# A minibinder for MntR

MntR is a bacterial transcriptional regulator that responds to manganese.

Target sequence: MNLSKSFEDYLETIYLIKKLNGVVRVKNVAKDLDVSMPSVTGAVKKLAGIDLVIYEKYGLIKLTKKGEKLAKEVYKKHEALFVFLTKFLGVTKEVALKEACAIEHDISDSTLKKLKKFIARR

Starting binder, 66 residues long: MDKEILEELKKMPPAKQWKYATFLARMQFYEEKGIPYDFDDDDDDDLLKISPEFREEYLKILKAVQ

Folding the sequences together gives this model.
Amino acid sequence: MNLSKSFEDYLETIYLIKKLNGVVRVKNVAKDLDVSMPSVTGAVKKLAGIDLVIYEKYGLIKLTKKGEKLAKEVYKKHEALFVFLTKFLGVTKEVALKEACAIEHDISDSTLKKLKKFIARR
Amino acid sequence: MDKEILEELKKMPPAKQWKYATFLARMQFYEEKGIPYDFDDDDDDDLLKISPEFREEYLKILKAVQ
Repeated sequence: MNLSKSFEDYLETIYLIKKLNGVVRVKNVAKDLDVSMPSVTGAVKKLAGIDLVIYEKYGLIKLTKKGEKLAKEVYKKHEALFVFLTKFLGVTKEVALKEACAIEHDISDSTLKKLKKFIARR
Repeated sequence: MDKEILEELKKMPPAKQWKYATFLARMQFYEEKGIPYDFDDDDDDDLLKISPEFREEYLKILKAVQ
């Protein structure tokens, strides 16, 4: 499934808040992403329409099994890029924070697989 | 831990602090144990549950960013 950059950020953020707090609400996501609550509600409704989240009463957001798997993949993609830039290319951690995010949504799955294999063999 | 990365993490919301603290702790843990990175493994996310050493490193980073 090919998600927009913004929707991948929403999905990953929902996953992270779930890991941190157990409960995810519209207000938590809005604060984390520094966006309005109506923007979050709009994005969450679209994600629900493609079976990635469940939007419940009182602003409660849950991940489906499909949504959690996809969010975890976005998270692991970010980690692989961060490790590659810092450990293998010697990019500073500060620069890698920004550049891993910038690359994350544009790198193809096939390129990412090759990058992960390169890291694992070293 | 670099002071500059800690200062950047302090500016972030808690969920992102958790994310990057986990990345940094895993890097430290893998290097100390000589474990090769394998991102094809579906679930190393439970390291917080099963490795006291990983949890200790993770908590050190979180305290440093608070």

The site is almost entirely helical. It offers nonpolar surface around L16, from Y75 to V83, and at L97 and I119, among charged residues such as E12, D32, E79 and E94. All structures and binding outcomes here are computed predictions, and none comes from an experiment.

Each design is made from the best one so far, called the template, and compared with it. Mutations always refer to the binder.

## The first two helices and the following loop

Would the E4K and K19R variant bind more weakly than the starting binder, or more strongly? More strongly, the prediction says. K4 still touches target E94 but no longer puts a negative charge beside it. R19 keeps the lysine's salt bridge to target E12 and hydrogen bond to H78, and also lies against that histidine. Elsewhere, binder T22 gains a hydrogen bond to target Y75, and binder D43 a salt bridge to target K72. Less repulsion and arginine's broader, flatter tip may both contribute. This design becomes the template.

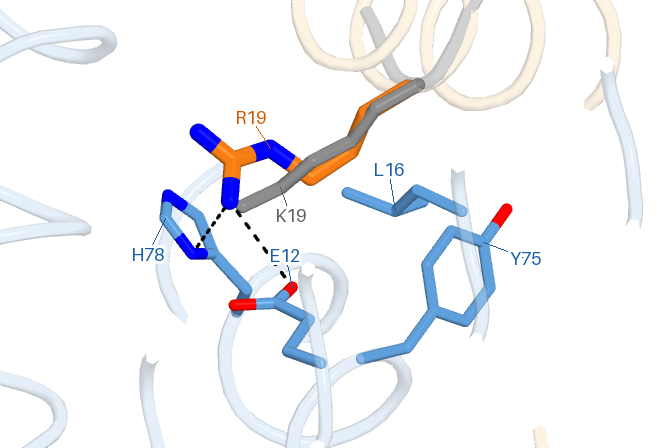
K19R is shown with the old side chain in gray, the new one in orange, and target E12, L16, Y75 and H78 in blue. Throughout, dashed lines are the polar contacts of just the one model drawn; the text goes by what most predictions agree on, which may be fewer bonds.

Would Y20F with I50T help or hurt the interaction? It is predicted to hurt, so the template stays. F20 meets target F82, K93 and L97 just as tyrosine does, and position 50 makes no lasting target contact in either form. The contacts do not explain this result.

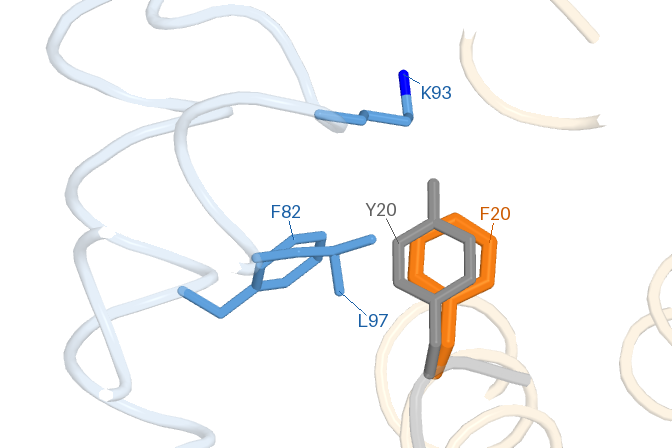
Y20F is shown beside target F82, K93 and L97.

Imagine a binder that differs from the template only by M12I and F39L. How would its affinity compare? Its predicted affinity is lower. I12 loses methionine's contact with target L97. L39 stays in the same patch but gives up target V83 and a backbone hydrogen bond to K76. Both new side chains remain hydrophobic, so shorter reach may be the problem at either position.

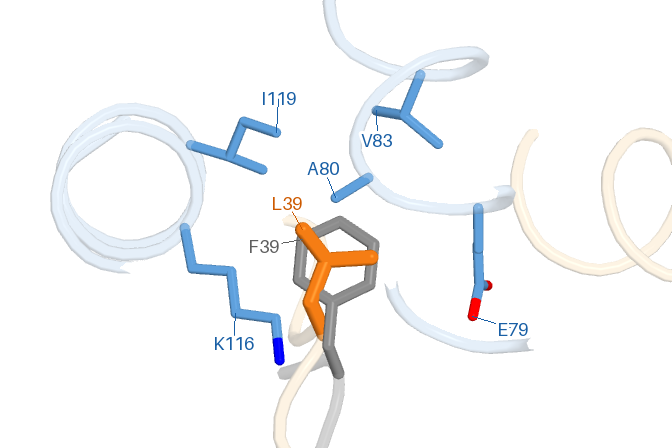
F39L is shown among target E79, A80, V83, K116 and I119.

Is E31K with D44E a gain or a loss for binding? Seemingly a loss, as modelled. Binder E31 grazes target K87, whereas K31 makes no lasting contact and could be repelled by that lysine. E44 preserves the hydrogen bond to target Y75, but binder R19 loses its own to target H78. Neither mutation can be singled out.

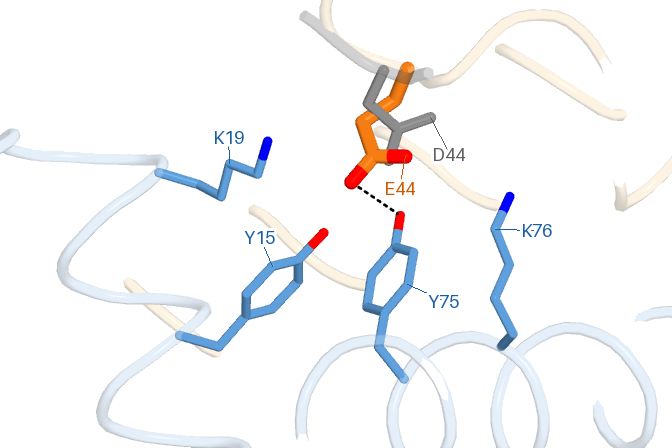
D44E is shown near target Y15, K19, Y75 and K76.

## The face of the second helix

Would F23L with P36W bind more weakly than the template, or more strongly? Far more weakly, by prediction. The ring of binder F23 spans target Y75, H78, E79 and F82, while leucine reaches only E79 and F82. The hydrogen bonds from binder R19 and T22 disappear too. W36 rests on target R122, which proline only skims. A loosened interface center is plausible, though replacing a loop proline could also matter.

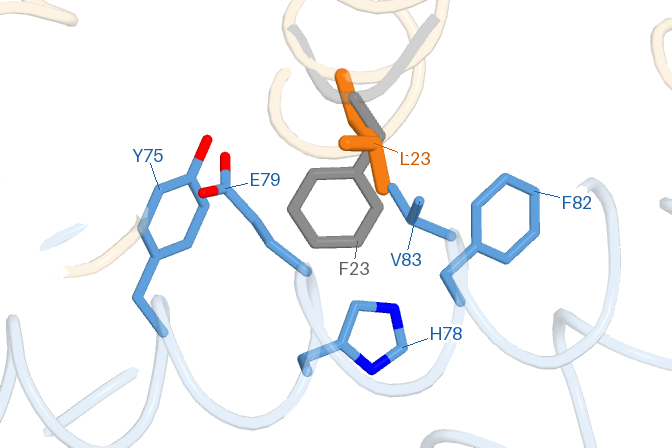
F23L is shown against target Y75, H78, E79, F82 and V83.

Would E8L with T22V help or hurt? The pair is expected to hurt binding. L8 trades a salt bridge with target K98 for contact with E94 and L97. V22 resembles threonine in shape but lacks the hydroxyl that bonds to target Y75. The added nonpolar contact apparently does not repay the lost polar ones.

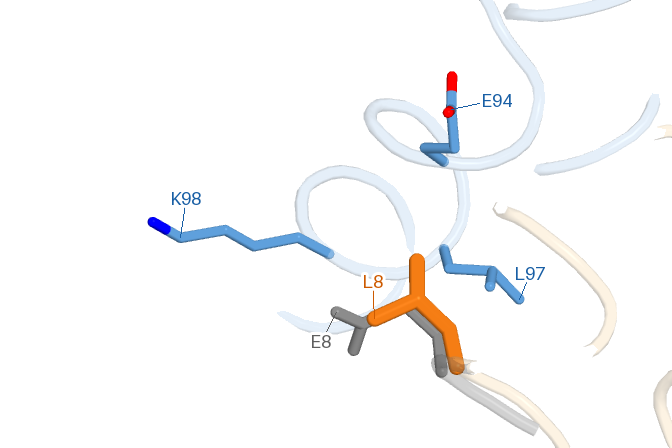
E8L is shown beside target E94, L97 and K98.

Suppose the template takes on R19Y and Y20L. How would its affinity compare? It is computed to be much lower. Y19 forms hydrogen bonds to target E79 and the backbone of Y75, but a neutral ring cannot replace the salt bridge to E12. L20 leaves target F82, K93 and L97 for H78, and binder K16 loses its salt bridge to target D32. Lost charge pairing and lost packing may both count.

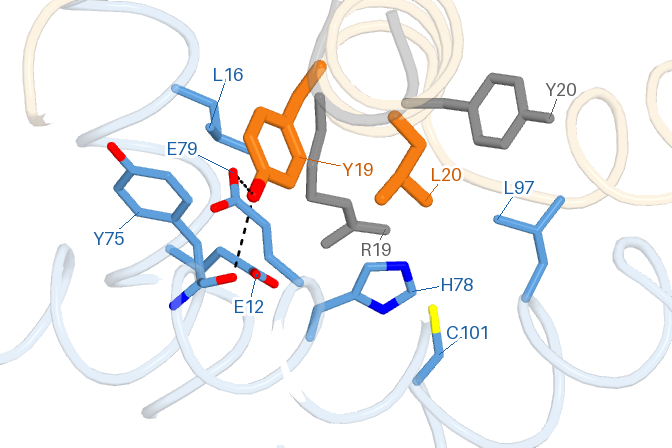
R19Y and Y20L are shown with target E12, L16, Y75, H78, E79 and L97.

Would you call K16Q with R19K a gain or a loss? A predicted loss. Q16 only brushes target T13, L16 and D32, without lysine's salt bridge to D32. Binder K19 still pairs with target E12 and bonds to H78, but lacks arginine's packing against the histidine. Either change could weaken the hold on this acidic region.

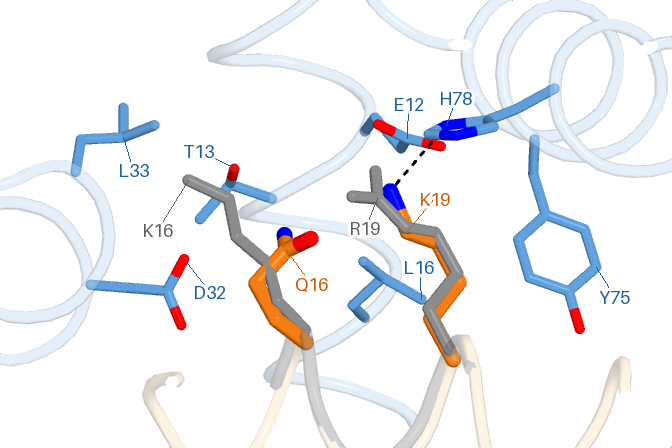
R19K and K16Q are shown near target E12, T13, L16, D32, Y75 and H78.

Would R19W with D40E bind more weakly or more strongly? Much more weakly, according to the prediction. W19 lies against target L16, Y75, H78 and E79 but has no charge to offer E12. The binder shifts, and its K16 no longer pairs with target D32. E40 gives up only a faint contact with target K116, which makes the bulky, neutral tryptophan the likelier cause, though it is not tested alone.

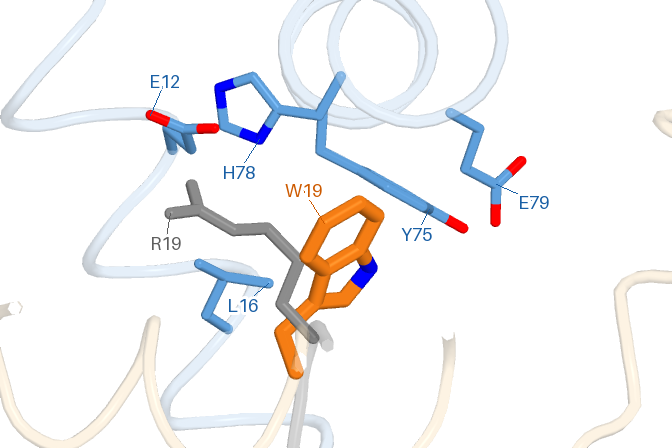
R19W is shown among target E12, L16, Y75, H78 and E79.

## The flanks and the central patch

Would I5D with P13I help or hurt the interaction? It is predicted to hurt badly. In the template, binder I5 nestles against target K93, E94 and L97, and binder P13 touches target D32. The variant cannot be placed reliably, so its contacts are unknown. Aspartate would bring a negative charge near target E94, and losing proline might alter the loop before the second helix.

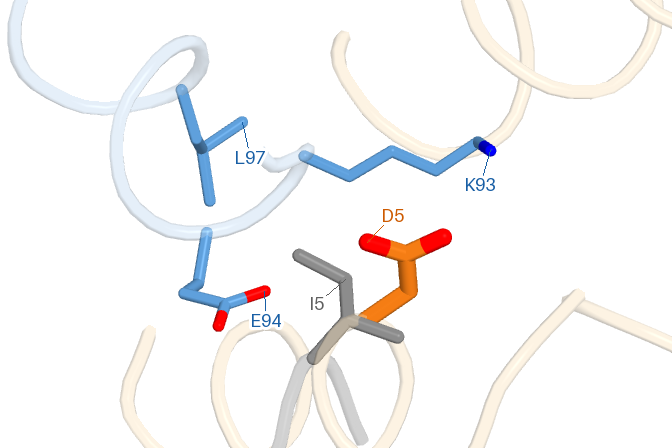
I5D is laid onto the template's pose beside target K93, E94 and L97.

Picture the template with only A15G and F23I added. How would its affinity compare? Predicted affinity is roughly unchanged, and the template is kept. G15 loses alanine's contacts with target L16 and I17, while I23 keeps target Y75, E79 and F82 but loses H78. The binder shifts, and its K16 switches from target D32 to E104, which may compensate. Unlike the earlier leucine, isoleucine still reaches target Y75, and in this setting position 23 seems able to do without a ring.

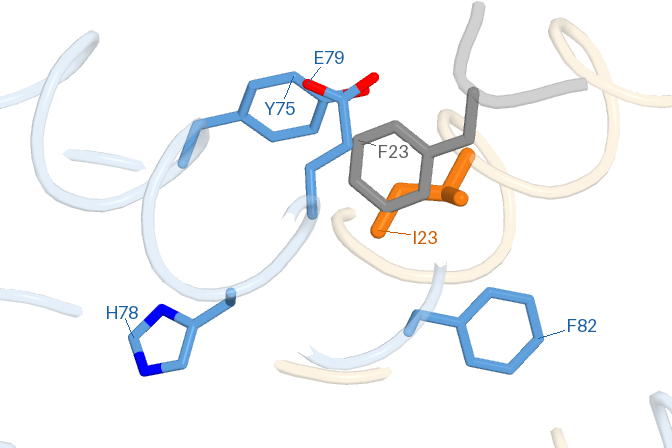
F23I is shown against target Y75, H78, E79 and F82.

Is K16Q with F39L a gain or a loss for binding? It comes out as a computed loss. Q16 again forfeits the salt bridge to target D32, and L39 loses target V83, K116 and the backbone hydrogen bond to K76. Each mutation has now fared worse with different partners, which suggests that lysine and phenylalanine suit these positions, without separating their effects.

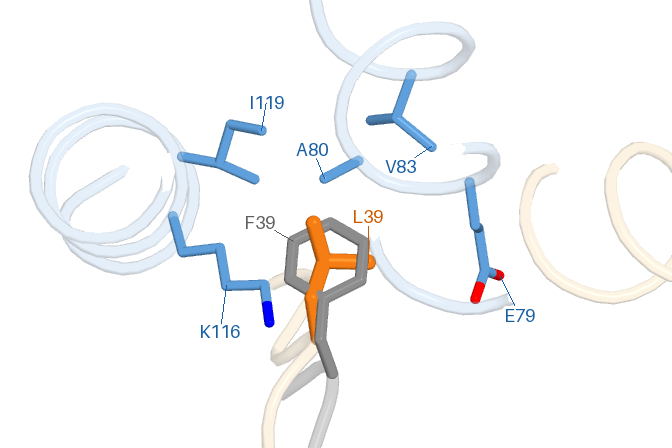
F39L is shown with target E79, A80, V83, K116 and I119.

Would the D2A and R19M variant bind more weakly than the template, or more strongly? More weakly, as modelled. A2 removes a negative charge near target E94, which should be harmless or helpful. M19 retains contact with target L16, Y75 and H78, but loses the E12 salt bridge and the H78 hydrogen bond. Arginine's charged tip therefore seems to matter beyond the space it fills.

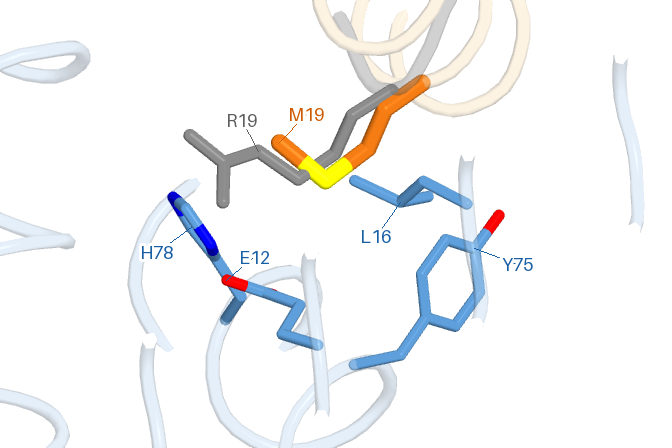
R19M is shown among target E12, L16, Y75 and H78.

Would A15G with Y20F help or hurt? Hurt, the prediction indicates. G15 exchanges contact with target L16 and I17 for a backbone hydrogen bond to D32, which loses its salt bridge with binder K16. F20 keeps target F82 and L97 but not K93. Glycine can destabilize a helix, yet A15G is tolerated alongside F23I, while both designs with Y20F fall behind. That hints at a preference for tyrosine without proving it.

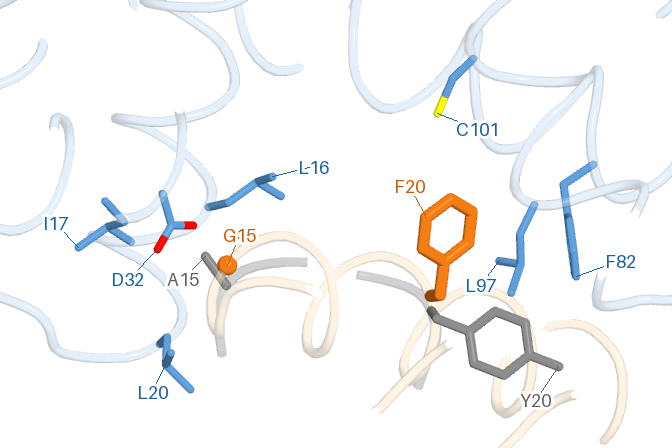
Y20F and A15G are shown near target L16, I17, D32, F82 and L97.

Imagine adding Y20Q and F39E to the template. How would the affinity compare? It is predicted to be far lower. The template's Y20 covers target F82 and L97, and its F39 sits against target A80, V83 and I119. No dependable arrangement emerges for the variant, so any explanation is tentative. Polar side chains probably suit these oily patches poorly, and E39 would also lie near target E79.

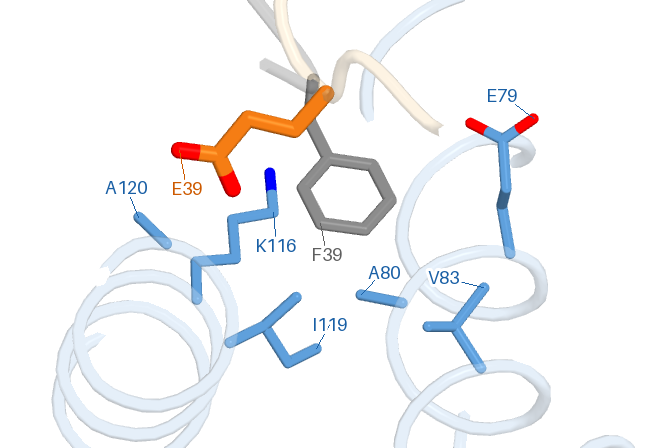
F39E is shown with target E79, A80, V83, K116, I119 and A120.

In your view, is I5V with D42N a gain or a loss? A predicted gain, and this design becomes the template. V5 keeps target K93 and E94 but lets go of L97, which binder L9 now touches. Binder E8 and R26 add packing against target K98 and E79, respectively. Position 42 has no lasting target contact before or after. The smaller valine may let the first helix settle differently, or asparagine may ease repulsion within the binder's run of aspartates.

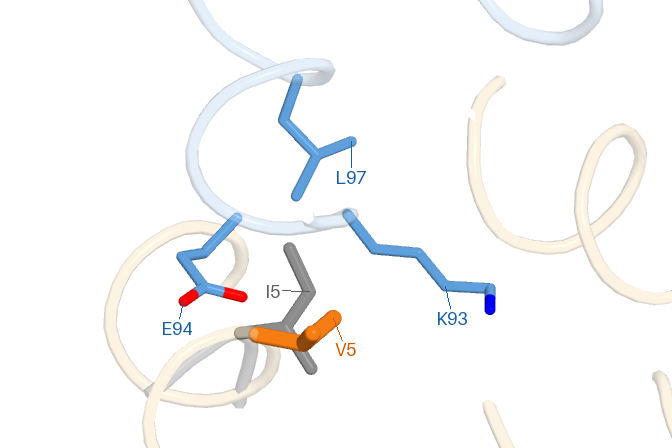
I5V is shown beside target K93, E94 and L97.

Would R19F with D44I bind more weakly than this new template, or more strongly? Far more weakly, by prediction. F19 touches target E12, L16, Y75 and H78 but makes neither arginine's salt bridge nor its hydrogen bond. I44 replaces a hydrogen bond to target Y75 with simple contact, and binder K16 loses its pairing with target D32. Nonpolar contact again appears to be a poor substitute here.

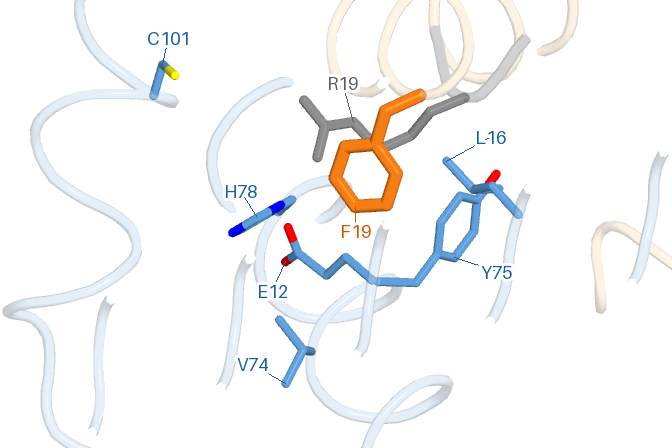
R19F is shown among target E12, L16, V74, Y75, H78 and C101.

## The whole interface

The best design carries E4K, I5V, K19R and D42N. It is predicted to bind far better than the starting binder, with moderate confidence in the modelled interface.

Final sequence: MDKKVLEELKKMPPAKQWRYATFLARMQFYEEKGIPYDFDDNDDDDLLKISPEFREEYLKILKAVQ

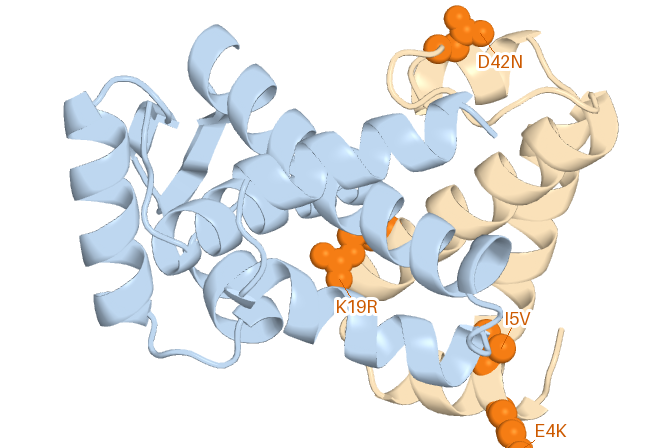
The final complex is shown with the target in pale blue, the binder in pale orange, and side chains that differ from the start as orange spheres.

Because the mutations come in pairs, the preference at any single position is an inference. The predictions favor positive charges facing the target's acidic residues: arginine at binder position 19, reaching target E12 and H78, and lysine at 16, paired with target D32. On the first helix they favor lysine at 4, near target E94, and a compact hydrophobic residue such as valine at 5.

For the nonpolar surface, they favor tyrosine at binder position 20 over target F82 and L97, and phenylalanine at 39 against target A80, V83 and I119. Position 23 appears to need a hydrophobic side chain that reaches both Y75 and F82 on the target. Side chains at binder positions 22 and 44 that can hydrogen-bond to target Y75 complete the arrangement.

The predictions argue against neutral residues at binder position 19, especially aromatic ones, against shrinking the side chain at 39, and against placing acidic or small polar side chains at 5, 20 and 39. Overall, they favor a binder that covers MntR's hydrophobic patches while keeping the salt bridges and hydrogen bonds around them.